# A helical minibinder on a tryptophan-rich surface

The surface covered by this binder was built from helices and rich in aromatic side chains, with tryptophans set among leucines, histidines and other polar residues. It belonged to a reverse transcriptase zinc-binding domain-containing protein from Triticeae. The binder, 83 residues long, met it with three helices.

Target sequence: NETVQHLLFDCVVAQHVWDFVSEFFGVDKIANFENILSFWQMHKKNVVLNLVTTATLWSLWRLRNEFCFQGRKWKSVKCILAKVSCYLHHWKVLCDDVQATLLQRCILLLDKRRGELLRIAWR

Starting binder sequence: SEKAEKILKKALKFHEKVKKEARELGYSEEAAVITADLLMPKLMEVLSGGGDLDEEDRKKLIKEAIEAAEDFIEALKKEEEKQ

All structures and binding effects described here were predicted by computation, and none was measured experimentally. Each candidate carried one substitution and was compared with the template, meaning the best design up to that point.

## The central tryptophans and their surroundings

The first candidate changed L to S at position 12, in binder helix 1, where the leucine had rested against target W58 and R62. It outperformed the starting design in silico and became the template. The serine gave up those contacts and formed a hydrogen bond to target W61, suggesting that a small polar group suited this partly polar spot better than a bulky hydrocarbon.

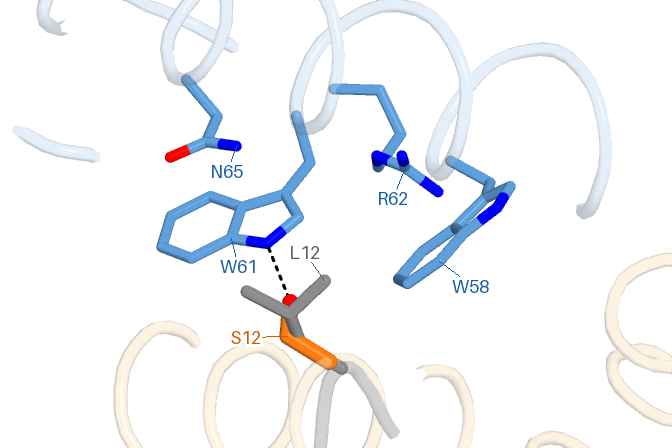
L to S at binder position 12, with the old side chain in gray, the new one in orange and target W58, W61, R62 and N65 in blue. Throughout, dashed lines are the polar contacts of just the one model drawn; the text counts only contacts that most of the models share.

One turn away, binder L8 lay against target L57 and W61. Changing L to I at position 8 gave a candidate that underperformed in silico. The isoleucine touched target W58 and W61, while binder A11 lost its contact with W58. Since the two side chains are isomers, the likely cause was shape: branching nearer the backbone may have disturbed the local fit.

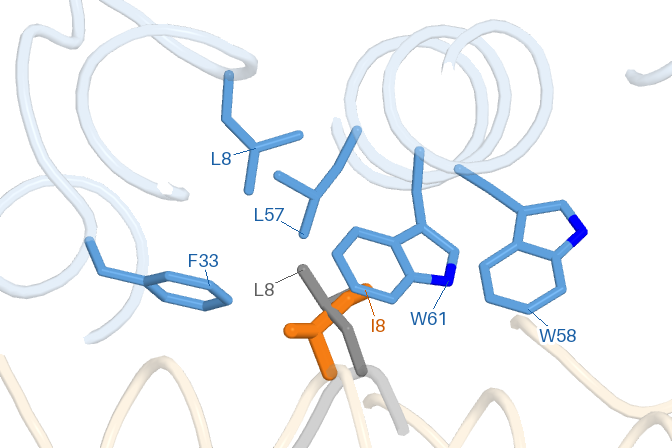
L to I at binder position 8, shown with target L8, F33, L57, W58 and W61.

In helix 2, a substitution of P to V at position 41 replaced a ring that sat against target L51 and W91. This candidate underperformed in silico, and proline stayed. No reliable placement on the target was obtained, so contacts could not explain the result. Proline may have supplied a compact shape or a helix geometry that valine could not reproduce.

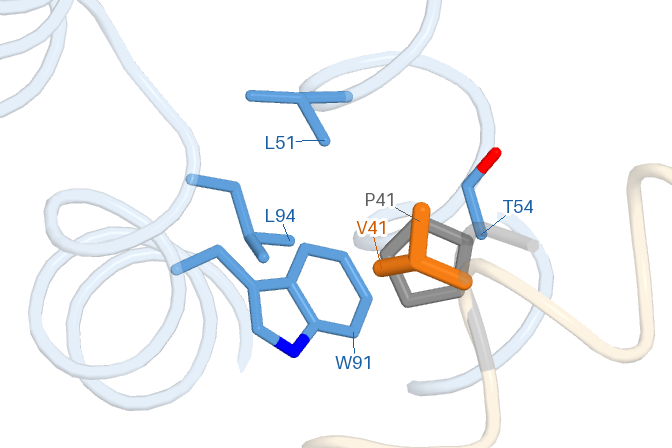
P to V at binder position 41, among target L51, T54, W91 and L94.

Binder E5, early in helix 1, touched target V4. With E to Y at position 5, the candidate performed about as well as the template in silico and was not adopted. The tyrosine kept the V4 contact and also reached target W61, but this added aromatic contact brought no evident advantage.

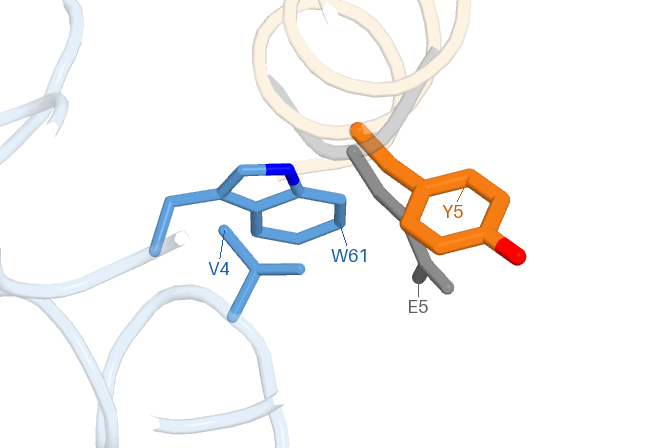
E to Y at binder position 5, beside target V4 and W61.

The next substitution was D to E at position 37, in helix 2, where the aspartate leaned on target Y87 and made a backbone hydrogen bond with target W91. In silico it underperformed, leaving the template unchanged. Both interactions survived, and new contacts appeared between binder L8 and target L8 and between binder M44 and target W58. The contacts thus offered no explanation, although the longer, more flexible acid may have been harder to accommodate.

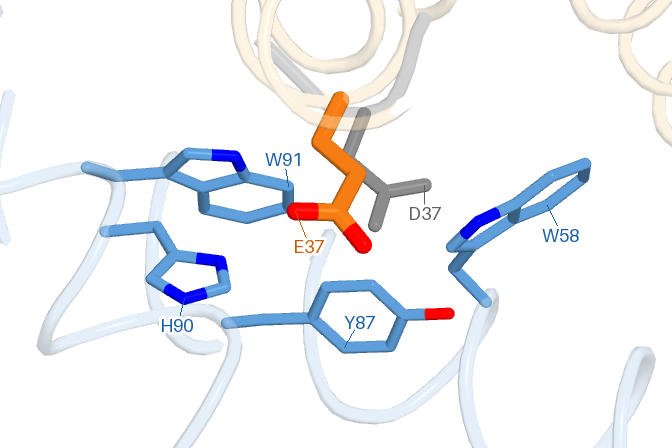
D to E at binder position 37, with target W58, Y87, H90 and W91.

## The W40 patch and the end of helix 3

Farther along helix 2, binder S48 touched only target W40. A candidate with S to M at position 48 outperformed the template in silico, and the methionine was carried forward. It spanned target F33, L37 and W40, and its long, flexible, nonpolar chain probably covered a hydrophobic patch beyond the reach of serine. Elsewhere, binder P41 gained a contact with target L94, and binder L8 exchanged target L57 for target L8.

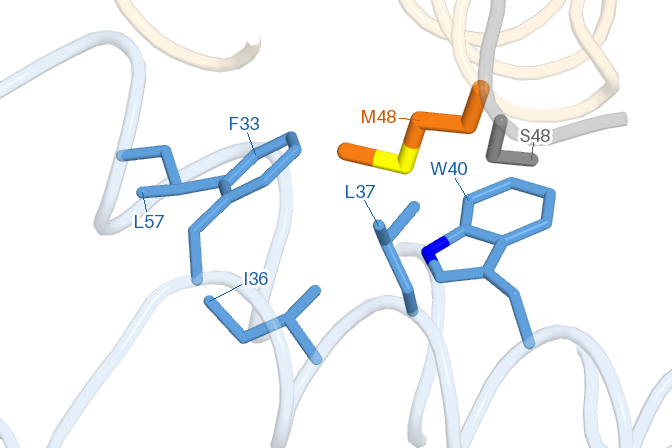
S to M at binder position 48, with target F33, I36, L37, W40 and L57.

Near the end of helix 3, E to F at position 79 replaced a glutamate that had no consistent partner on the target. The candidate underperformed in silico and was set aside. Phenylalanine found no lasting partner either, so the contacts left the result unexplained.

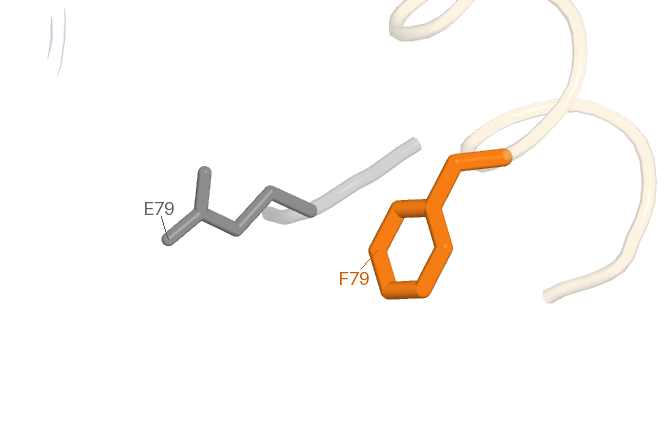
E to F at binder position 79, with the old binder laid onto the new pose and no target residue near enough to draw.

Binder E45, in helix 2, only grazed target W40. The substitution of E to L at position 45 underperformed in silico, so glutamate was retained. The leucine did settle against W40, which showed that closer hydrophobic contact need not improve a design. One possibility was that this position remained partly exposed to water and preferred a polar side chain.

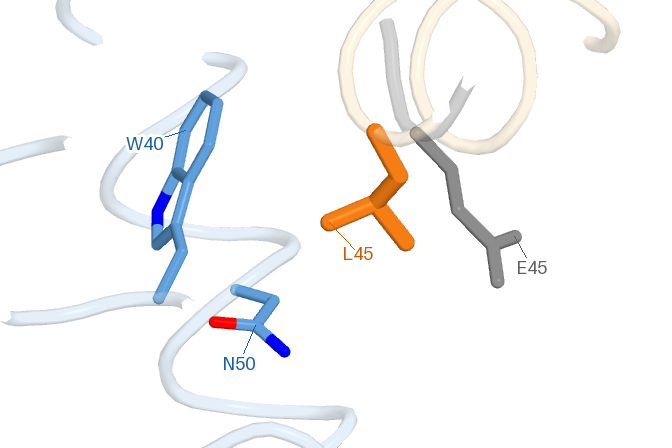
E to L at binder position 45, near target W40 and N50.

Another candidate changed E to H at position 79, again replacing the helix 3 glutamate that lacked a regular target contact. It ran roughly level with the template in silico and was not kept. Histidine also made no persistent contact. Its greater polarity might explain why it was tolerated where phenylalanine was not.

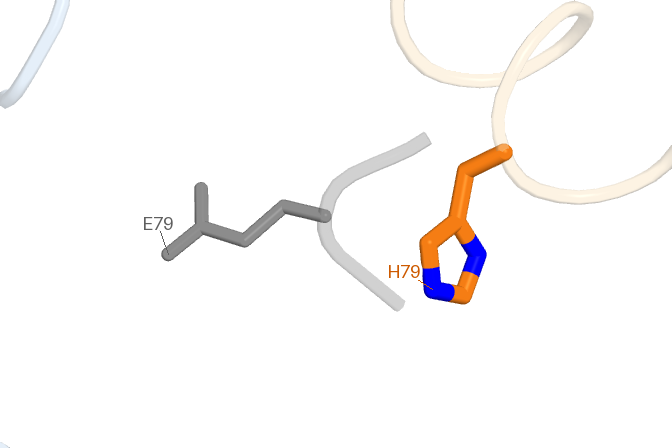
E to H at binder position 79, with the old binder superimposed on the new pose and no target residue within drawing range.

## Helix 3 against target H90

Binder F72 rested on target H90 and V93. When the substitution of F to V at position 72 was made, the candidate outperformed the template in silico and took its place. Valine touched the same residues, so the contacts alone did not account for the gain. An aliphatic side chain may have fitted this space more easily than a large, rigid ring.

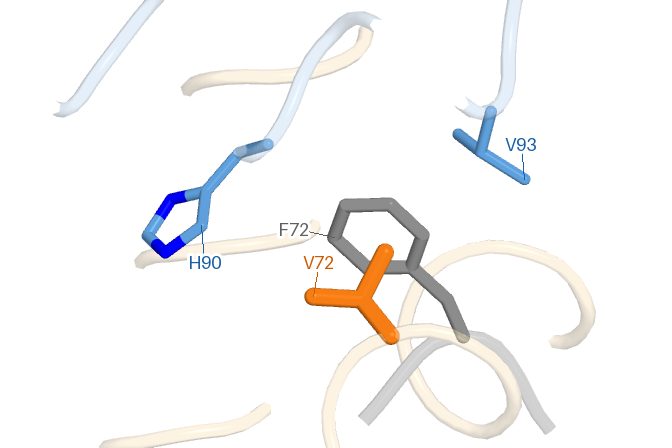
F to V at binder position 72, facing target H90 and V93.

That valine, lying against target H90 and V93, was replaced in turn by changing V to L at position 72. Leucine outperformed it in silico and entered the template. The new residue touched H90 but no longer V93, and binder L76 now met H90 as well. Leucine favors helices more than valine does and is smaller than phenylalanine, so it may have seated helix 3 better than either.

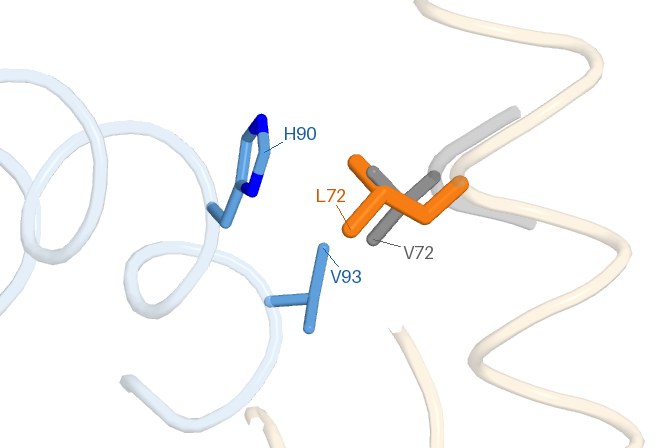
V to L at binder position 72, alongside target H90 and V93.

## The contact faces of helices 1 and 2

At the beginning of helix 1, binder A4 sat against target F33. The candidate bearing A to E at position 4 underperformed in silico, and alanine remained. Glutamate still touched F33, and binder L72 gained target V93, but binder K3 lost target F33 and L37, and binder I7 lost F33. The larger, charged side chain probably kept its neighbors from closing onto this nonpolar patch.

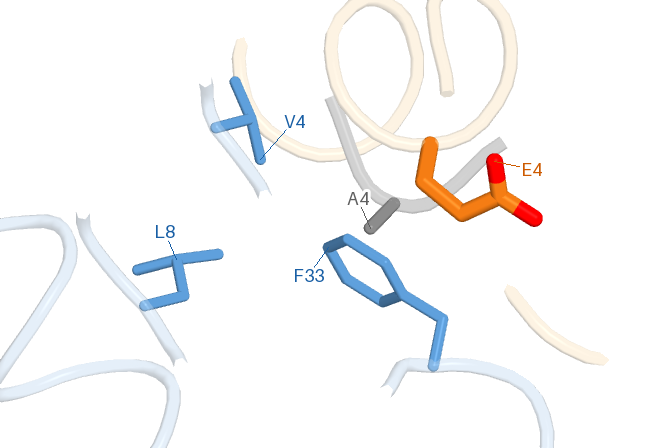
A to E at binder position 4, with target V4, L8 and F33.

A substitution of D to G at position 37 removed the side chain from the helix 2 residue that touched target Y87 and shared a backbone hydrogen bond with target W91. It underperformed by a wide margin in silico and was discarded. The binder could not be positioned with confidence, leaving its contacts unknown. Glycine may have both loosened the helix and forfeited the packing on Y87. Together with the glutamate result, this suggested a preference for a side chain of aspartate's size.

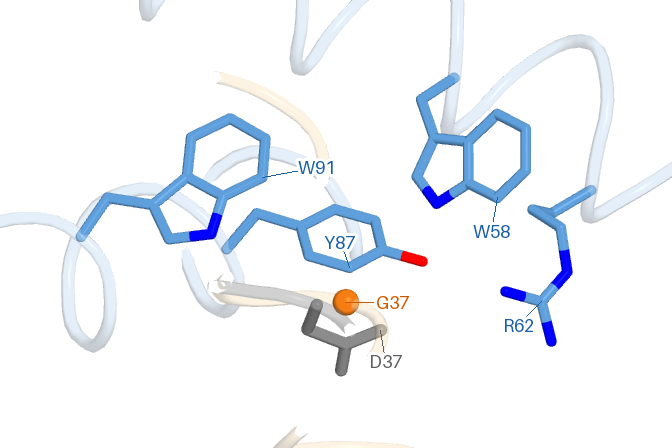
D to G at binder position 37, with the variant laid onto the earlier design's pose beside target W58, R62, Y87 and W91.

The adjacent binder residue, L38, lightly brushed target H90, W91, V93 and L94. Changing L to D at position 38 caused the candidate to underperform severely in silico, and leucine was kept. Aspartate lay against H90 and formed a hydrogen bond to it, but binder L76 lost its H90 contact. A hydrogen bond that the template had by then acquired, from binder E79 to target H89, also disappeared. Placing a charge among largely nonpolar residues probably cost more than the new bond returned.

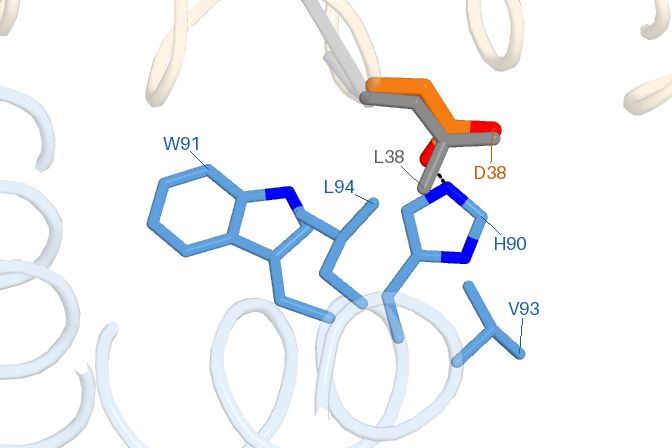
L to D at binder position 38, among target H90, W91, V93 and L94.

In the current template, binder E45 lay against target W40. A candidate with E to S at position 45 roughly matched the template in silico, so nothing was carried forward. Serine preserved the W40 contact. Seen beside the earlier leucine substitution, this suggested that polarity mattered more here than length or negative charge.

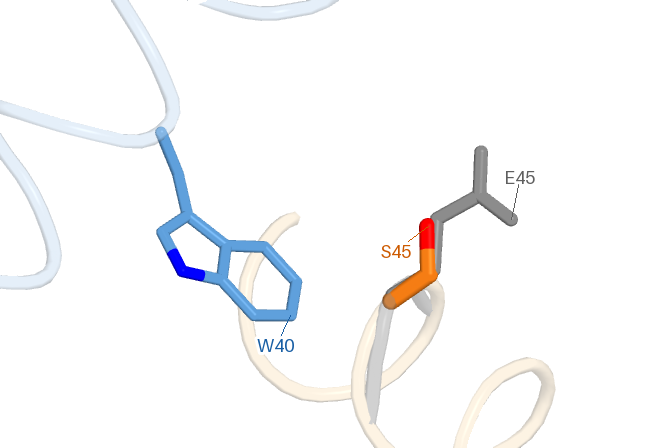
E to S at binder position 45, next to target W40.

## Helix 1 against target W61

Binder L8 now nestled against target L8 and W61. The substitution of L to H at position 8 greatly underperformed in silico and was not taken up. Histidine kept only the W61 contact. Binder K9 lost target W61, binder A11 lost target W58, and the hydrogen bond from binder S12 to W61 vanished, although binder M44 gained target W40 and W61. A flat, polar ring in this hydrophobic site seemed to unsettle the neighboring stretch of helix 1.

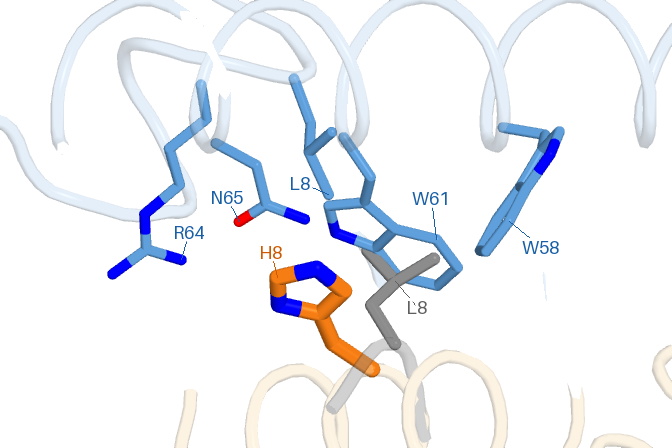
L to H at binder position 8, with target L8, W58, W61, R64 and N65.

The same leucine, in contact with target L8 and W61, was also changed from L to E at position 8. In silico, this candidate heavily underperformed the template, which stayed in place. The binder shifted on the target, and the glutamate formed a hydrogen bond to target N65. Binder M44 gained target W61, but binder K3, K9 and A11 lost target F33, W61 and W58, respectively. The carboxylate apparently found a polar partner at the expense of packing along helix 1.

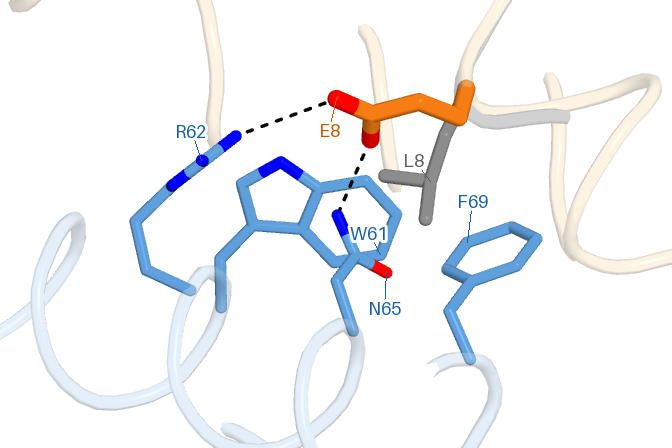
L to E at binder position 8, with the old binder laid onto the new pose near target W61, R62, N65 and F69.

## The interface as a whole

The best design combined L to S at position 12, S to M at position 48 and F to L at position 72, the last reached by way of valine. It outperformed the starting design by a large margin in silico, and its interface was predicted with confidence.

Final binder sequence: SEKAEKILKKASKFHEKVKKEARELGYSEEAAVITADLLMPKLMEVLMGGGDLDEEDRKKLIKEAIEAAEDLIEALKKEEEKQ

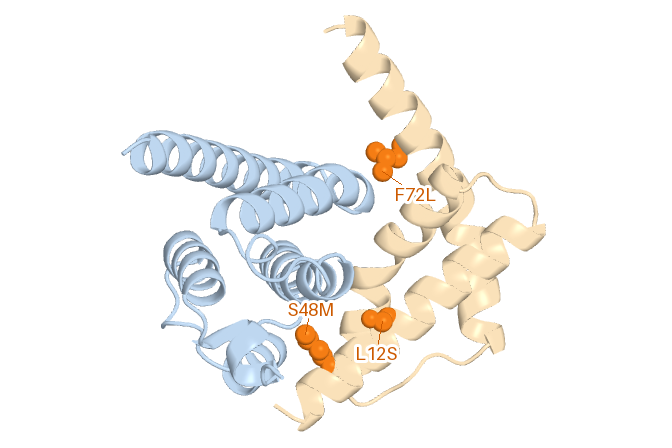
The whole final complex, with the target in pale blue, the binder in pale orange and the side chains that differ from the start as orange spheres.

On binder helix 1, the predictions favored a small alanine at position 4 against target F33, leucine at position 8 against target L8 and W61, and a small hydrogen-bonding residue at position 12 beside W61. On helix 2, they favored aspartate at position 37 by target Y87 and W91, nonpolar leucine at 38, and proline at 41 against target L51, W91 and L94. A long hydrophobic side chain at 48 covered target F33, I36, L37 and W40. On helix 3, leucine was the preferred residue of those tried at 72, joining binder L76 against target H90.

Binder positions 5, 45 and 79 allowed some variation, though leucine at 45 and phenylalanine at 79 were disfavored. The predictions weighed most heavily against histidine or glutamate at 8, glycine at 37 and aspartate at 38, and they also went against conservative substitutions at 8 and 37. Overall, they favored closely fitted nonpolar side chains on the target's hydrophobic patches, and new hydrogen bonds only where the surrounding packing stayed intact.